The target is a bacterial antitoxin of the MqsA family, from a type II toxin-antitoxin system, and the sequence used may be a single domain of it. Its binding site consists mainly of β-strands, bordered by a helix and a loop near the N-terminus.

Target sequence: MRCPICKQGETRPGKTTVTLHQAETVLMVRHVPAEVCQNCGEVYLSEEVAQELSDEAQEVSLKGVLLHVREYVSPVSS

Starting minibinder, 76 residues: GHSKMMGHIIRANGKEFLLFISKKEVFINVSPTGEIATIPWDEDFDKKLEDFLRRNGVDDKNIEKFKIAAYSVLNS

Computed backbone of the complex, before any changes:
Amino acid sequence: MRCPICKQGETRPGKTTVTLHQAETVLMVRHVPAEVCQNCGEVYLSEEVAQELSDEAQEVSLKGVLLHVREYVSPVSS
Amino acid sequence: GHSKMMGHIIRANGKEFLLFISKKEVFINVSPTGEIATIPWDEDFDKKLEDFLRRNGVDDKNIEKFKIAAYSVLNS
Repeated sequence: MRCPICKQGETRPGKTTVTLHQAETVLMVRHVPAEVCQNCGEVYLSEEVAQELSDEAQEVSLKGVLLHVREYVSPVSS
Repeated sequence: GHSKMMGHIIRANGKEFLLFISKKEVFINVSPTGEIATIPWDEDFDKKLEDFLRRNGVDDKNIEKFKIAAYSVLNS
């Protein structure tokens, strides 16, 4: 897609590490699928990925976990 | 049901800013410091966003990036 930030580049599928802080909990998810701008390097997460990670950070925090590190596992698309 | 939410990661001042942008607000999570903000879409949005980013050492040029990201999702 065209990058909405620089408006000059196209985004390409890539992987990124997402780190979320919730209360005392740190959730780190590696190899998260993202769109990465080829020109400016900005990283975009899909609606589904963003929602999934937000929900997990809350769940892990409620369990009293201090640090959770995992690899991303893709849910069913769409 | 799920609220519509978009994610965006912006790197500035040696930090990583994760933005979760929804219809009601922008949630920002800063790594590695662990600082967070929840900034509602109200008339104070720009001021609150700028204040938060400046506290985290983001210069005015990069602050504009955050505004573009947030408003792009809102307008899409």

All structures and effects on binding described here are computed estimates, presumably reasonable ones, and none has been measured.

In the starting design, the binder's first strand pairs through Gly7 and Ile9 with the backbone of target Leu45 and Val43. Its second and third strands cover target Val18 to His21, and its second helix rests against target Ile5. Each mutant derives from the best design so far, the parent sequence. Residues belong to the binder unless assigned to the target.

## Mutant 1: Gly7→Val

Predicted binding to the target under Gly7→Val is impaired. Gly7 forms a backbone hydrogen bond with target Leu45, whereas the mutant cannot be placed reliably. This version of the interface may not readily accommodate a branched side chain in the paired strand.

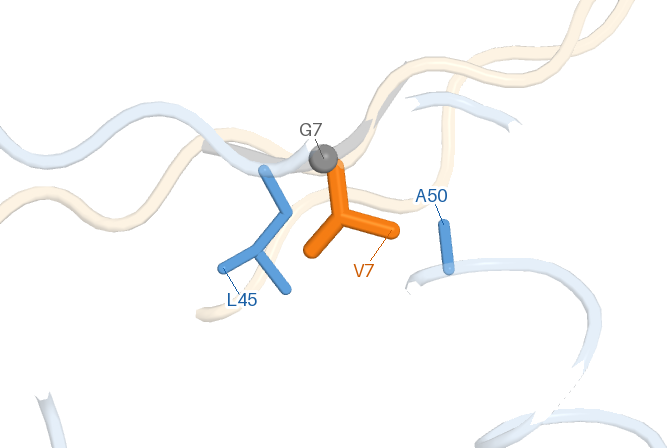
Gly7→Val near target Leu45 and Ala50, with the old side chain in gray, the new in orange and target residues in blue. Only one of the repeated predictions is pictured each time, with dashes for its possible hydrogen bonds; the text counts only contacts that most of the models share.

## Mutant 2: Tyr71→Asp

Relative to the parent sequence, Tyr71→Asp gives a roughly equivalent predicted binder. Neither residue at this second-helix position touches the target consistently, which may explain the tolerance. The mutation is not retained.

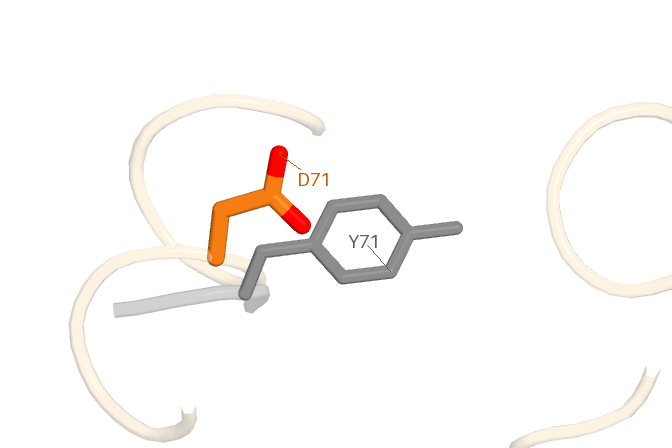
Tyr71→Asp, with no target residue close enough to show.

## Mutant 3: Glu16→Gln

With Glu16→Gln in place, predicted binding rises, and the mutant becomes the parent sequence. Both side chains only graze target Thr17 and Thr19 from the second strand. Removing a negative charge may help, but the contacts do not explain the gain.

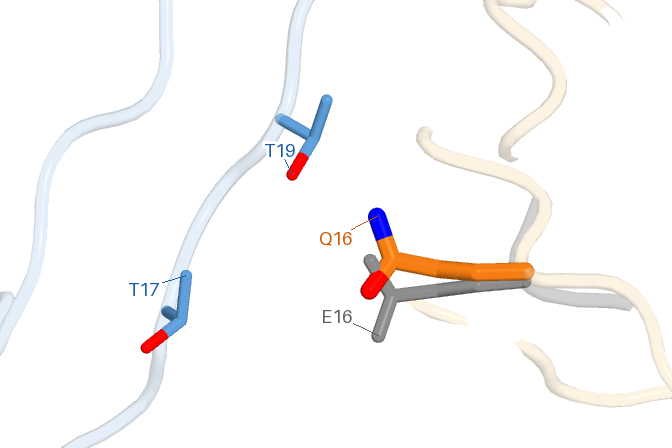
Glu16→Gln near target Thr17 and Thr19.

## Mutant 4: Phe20→Trp

The computed verdict on Phe20→Trp is reduced binding. Phe20, on the second strand, lies against target Leu20, Ala50 and Ser54, but tryptophan yields no dependable arrangement. The indole is perhaps too large for this space, and phenylalanine stays.

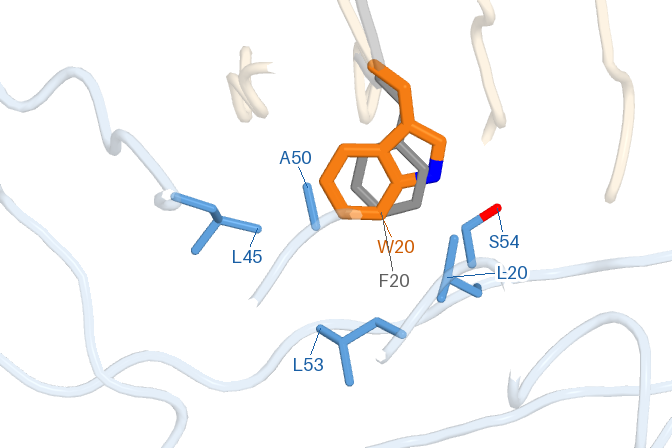
Phe20→Trp among target Leu20, Leu45, Ala50, Leu53 and Ser54.

## Mutant 5: Leu18→Ala

For Leu18→Ala, the predicted direction of binding is downward. Leucine reaches from the second strand to target Val18 and Leu20, while alanine scarcely meets the latter. New hydrogen bonds from Ser31 and Pro32 apparently cannot repay the lost hydrophobic packing.

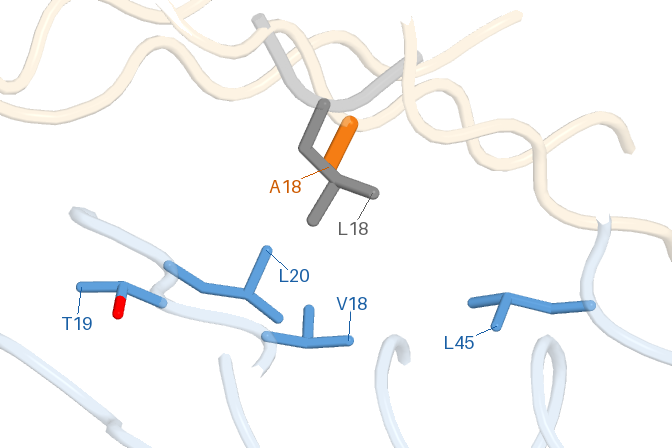
Leu18→Ala near target Val18, Thr19, Leu20 and Leu45.

## Mutant 6: Gly7→Val

Modelled binding under Gly7→Val, now alongside Gln16, is severely impaired. The parent's backbone pairing with target Leu45 again gives way to an uncertain complex, so Gln16 does not suffice to make valine acceptable.

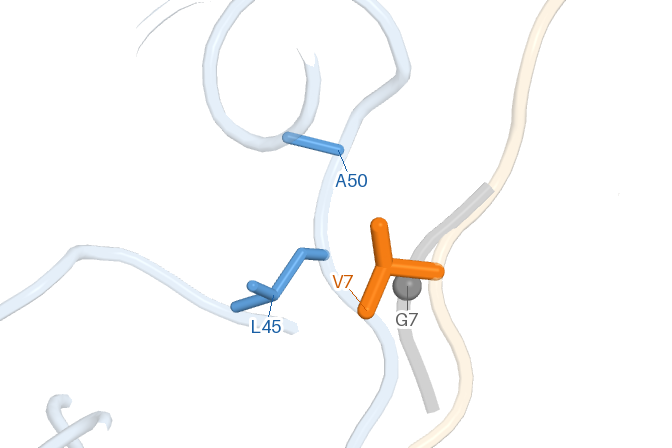
Gly7→Val beside target Leu45 and Ala50.

## Mutant 7: Gly7→Val, Ser31→His, Asp59→Ser

Relative to the parent sequence, Gly7→Val, Ser31→His and Asp59→Ser make a far poorer predicted binder. In the parent, third-strand Ser31 contacts target Thr19 and His21, and loop residue Asp59 has no steady partner. The mutant has no reliable placement. Valine alone could account for this, so the other mutations cannot be judged.

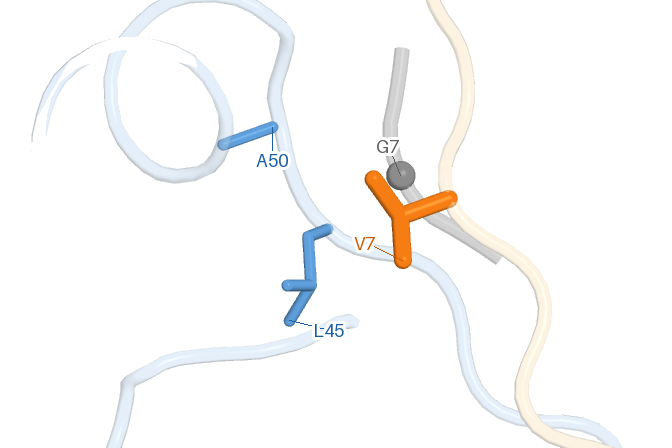
Gly7→Val with target Leu45 and Ala50.

## Mutant 8: Ser22→Asp, Asp59→Ser, Asn62→Asp

With Ser22→Asp, Asp59→Ser and Asn62→Asp in place, predicted binding falls. These positions, in the second strand, a loop and the second helix, lack steady target contact before and after. Met5 even gains packing against target Gln51, leaving the decline unexplained.

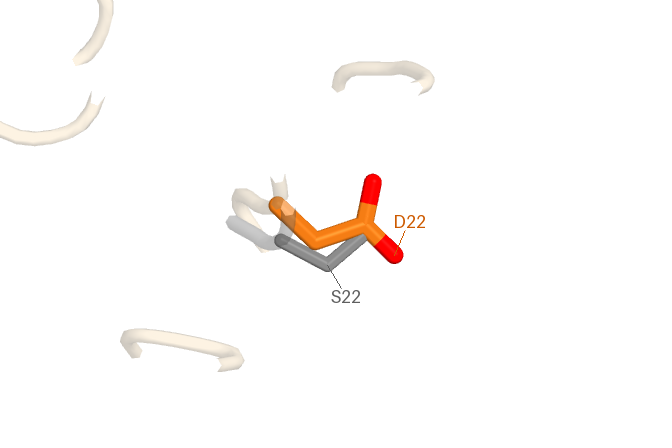
Ser22→Asp, with no target residue near enough to draw.

## Mutant 9: Leu18→Ile, Pro32→Lys, Ser72→Glu

The computed verdict on Leu18→Ile, Pro32→Lys and Ser72→Glu is reduced binding. Isoleucine keeps contact with target Leu20 but loses target Val18. Loop position 32 gives up a marginal contact with target His21, while Glu72, in the second helix, settles against target Pro4. Phe20 and Ser31 also gain contacts. Poorer packing at position 18 is a plausible cause, though it is not isolated.

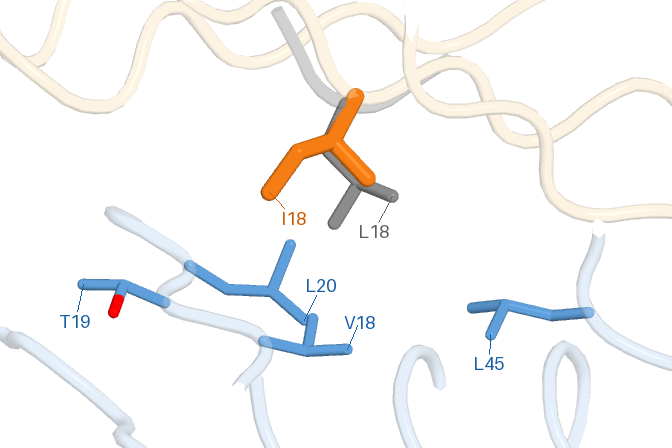
Leu18→Ile near target Val18, Thr19, Leu20 and Leu45.

## Mutant 10: Ile10→His, Asp51→Arg, Tyr71→Asp

For Ile10→His, Asp51→Arg and Tyr71→Asp, the predicted direction of binding is upward, and all three enter the parent sequence. On the first strand, Ile10 hardly reaches target Glu42, whereas histidine packs against it and supplies a hydrogen bond, as suits a carboxylate. Nearby, Ile9 gains contact with target Leu45, and Arg11 hydrogen-bonds to target Thr16 and the backbone of target Thr17. Helical positions 51 and 71 have no steady target contact, making His10 the likeliest, though unproven, contributor.

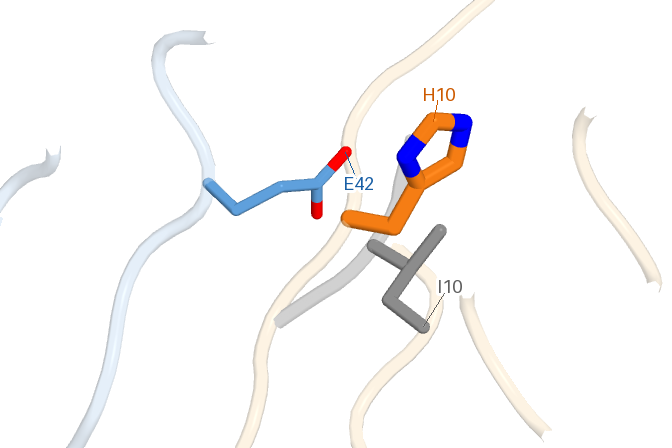
Ile10→His beside target Glu42.

## Mutant 11: Leu18→Ile, Gly34→Met, Ile68→Met

Predicted binding under Leu18→Ile, Gly34→Met and Ile68→Met is impaired. Met34 adds packing from the fourth strand against target His21 and Val26. However, position 18 again loses target Val18, helical position 68 loses target Ile5, and Gln16 and Ser72 also shed contacts. Together the losses seem to outweigh the gain.

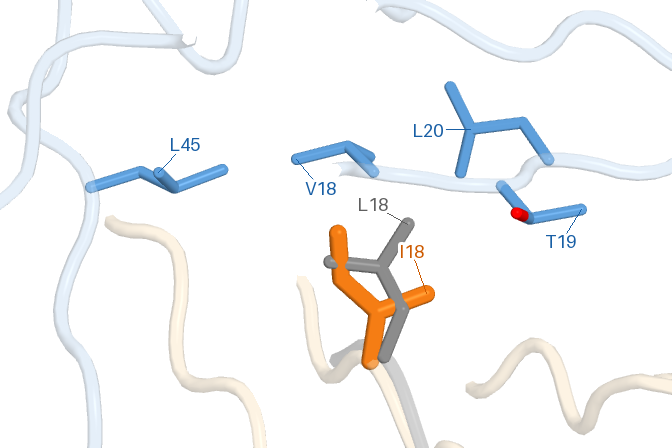
Leu18→Ile with target Val18, Thr19, Leu20 and Leu45.

## Mutant 12: Gln16→Asn

Relative to the parent sequence, Gln16→Asn makes a poorer predicted binder. In the current parent, Gln16 lies against target Thr19 and hydrogen-bonds to its backbone. Asparagine merely brushes target Thr17, whose backbone bond with Arg11 also disappears. One methylene shorter, the amide probably lacks the necessary reach.

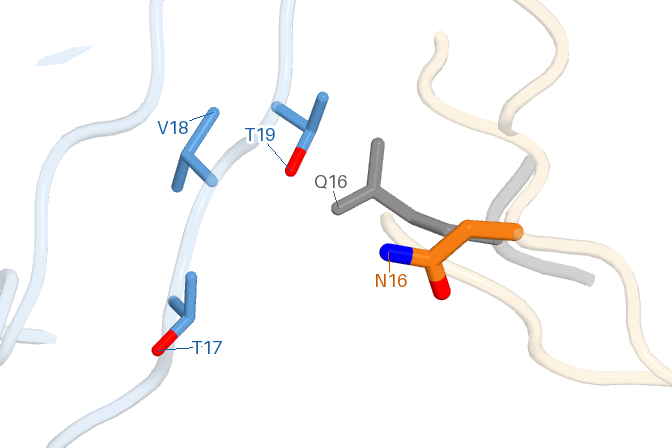
Gln16→Asn near target Thr17, Val18 and Thr19.

## Mutant 13: His8→Thr

With His8→Thr in place, predicted binding falls sharply. First-strand His8 rests against target Ile5 and Tyr44 and hydrogen-bonds to target Glu42. Threonine retains only the tyrosine contact, and Arg11 and Gln16 lose their hydrogen bonds too. The imidazole, both flat and polar, appears to anchor the wider interface.

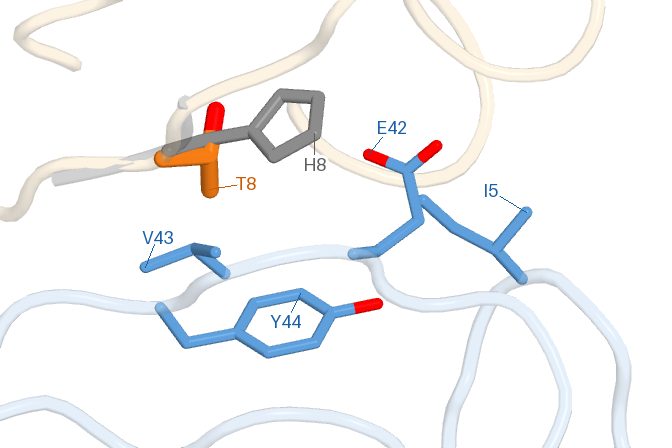
His8→Thr among target Ile5, Glu42, Val43 and Tyr44.

## Mutant 14: His10→Ile, Gln16→Glu, Phe27→Ile

The computed verdict on His10→Ile, Gln16→Glu and Phe27→Ile is greatly reduced binding. The reverted positions lose their hydrogen bonds to target Glu42 and Thr19, and the contacts that Ile9 and Arg11 had gained vanish. Unlike glutamine, a glutamate side chain normally cannot donate a hydrogen bond. Third-strand position 27 loses only faint contacts with target His21 and Gln22, so the reversions probably matter more.

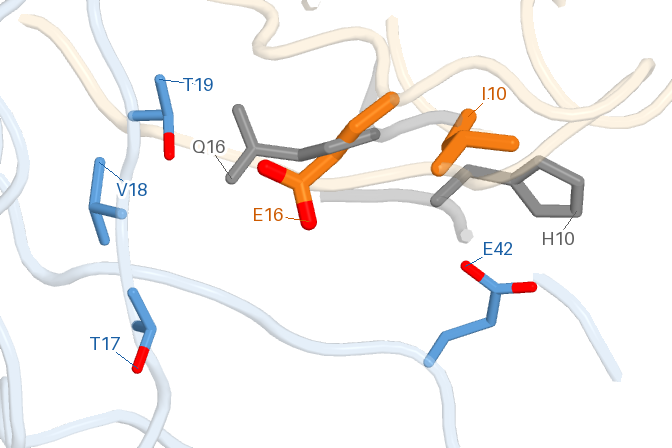
Gln16→Glu and His10→Ile with target Thr17, Val18, Thr19 and Glu42.

## Mutant 15: Gly7→Val

For Gly7→Val on the current parent sequence, the predicted direction of binding is upward, and the mutation is retained. Valine preserves the backbone bond to target Leu45 and adds hydrophobic packing against that residue and target Ala50. Met5 shifts from target Ala50 to target Glu47, which Lys4 releases. Met6 gains target Pro4, while Leu18 loses target Val18.

Only His10, Arg51 and Asp71 distinguish this sequence from mutant 6, so valine's effect depends on that group. A more firmly held first strand may allow the extra bulk to settle.

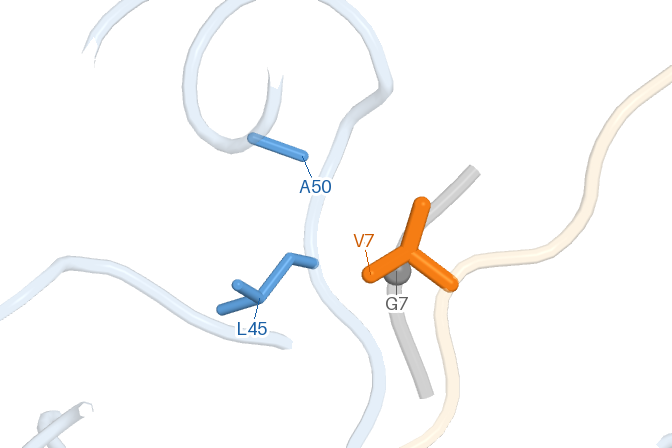
Gly7→Val next to target Leu45 and Ala50.

## Mutant 16: Val7→Gly, Gln16→Glu, Phe20→Met

Modelled binding under Val7→Gly, Gln16→Glu and Phe20→Met is severely impaired. Glycine forfeits valine's packing, Met5 and Met6 lose their new contacts, and position 16 loses its bond to target Thr19. Met20 keeps phenylalanine's contact with target Leu20 and adds target Ala50, but its effect cannot be separated from the two reversions.

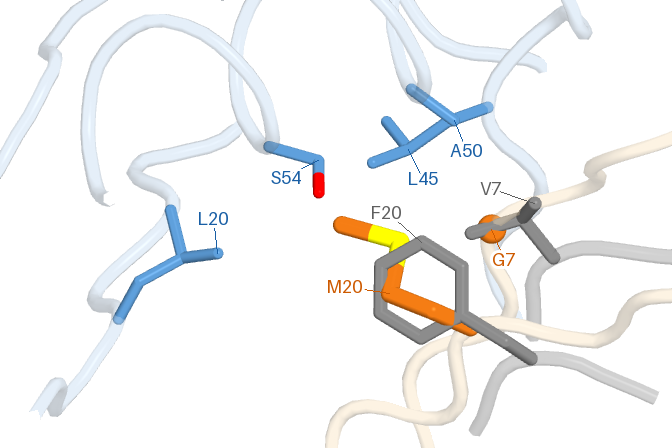
Val7→Gly and Phe20→Met with target Leu20, Leu45, Ala50 and Ser54.

## Mutant 17: Ser31→His, Phe66→Met, Lys67→Leu

Relative to the parent sequence, Ser31→His, Phe66→Met and Lys67→Leu make a better predicted binder, and all three are kept. Like serine, His31 touches target Thr19 and hydrogen-bonds to target His21, but it also packs against that histidine. In the second helix, position 66 gains a glancing contact with target Ile5, and position 67 still has no steady partner. His31 plausibly contributes most, although no mutant isolates it.

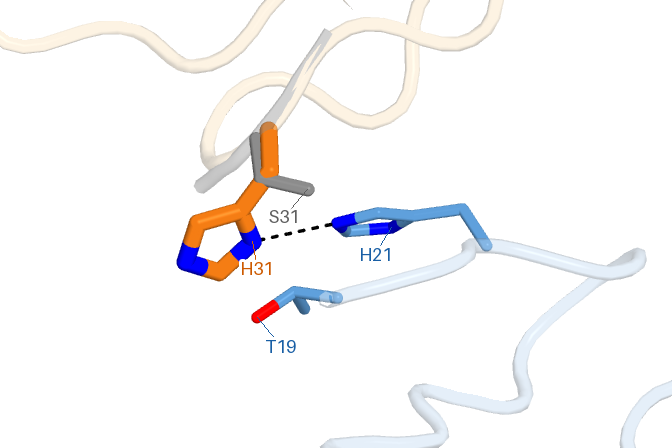
Ser31→His beside target Thr19 and His21.

## The resulting design

Mutant 17 is the best design overall, with a confidently modelled interface and far better predicted binding than the start. It carries Gly7→Val, Ile10→His, Glu16→Gln, Ser31→His, Asp51→Arg, Phe66→Met, Lys67→Leu and Tyr71→Asp.

Final sequence: GHSKMMVHIHRANGKQFLLFISKKEVFINVHPTGEIATIPWDEDFDKKLERFLRRNGVDDKNIEKMLIAADSVLNS

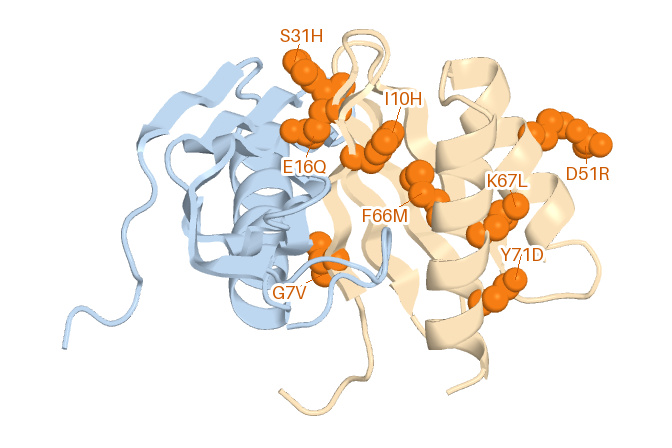
The final complex, with the target pale blue, the binder pale orange and side chains that differ from the start as orange spheres.

The predictions favor a binder strand paired with target Leu45 and Val43 through positions 7 and 9. Both suit aliphatic side chains, although valine at 7 helps only once the group containing His10 is present. Histidines at 8 and 10 combine packing with hydrogen bonds to target Glu42. Along target Thr16 to His21, the favored design offers polar partners in Arg11, Gln16, Asn29 and His31, with Leu18 against target Leu20.

The predictions disfavor threonine at 8, a shorter or acidic residue at 16, alanine and probably isoleucine at 18, and tryptophan at 20. On this target, the preferred side chains appear to be those that add packing or hydrogen bonds while leaving the strand pairing intact.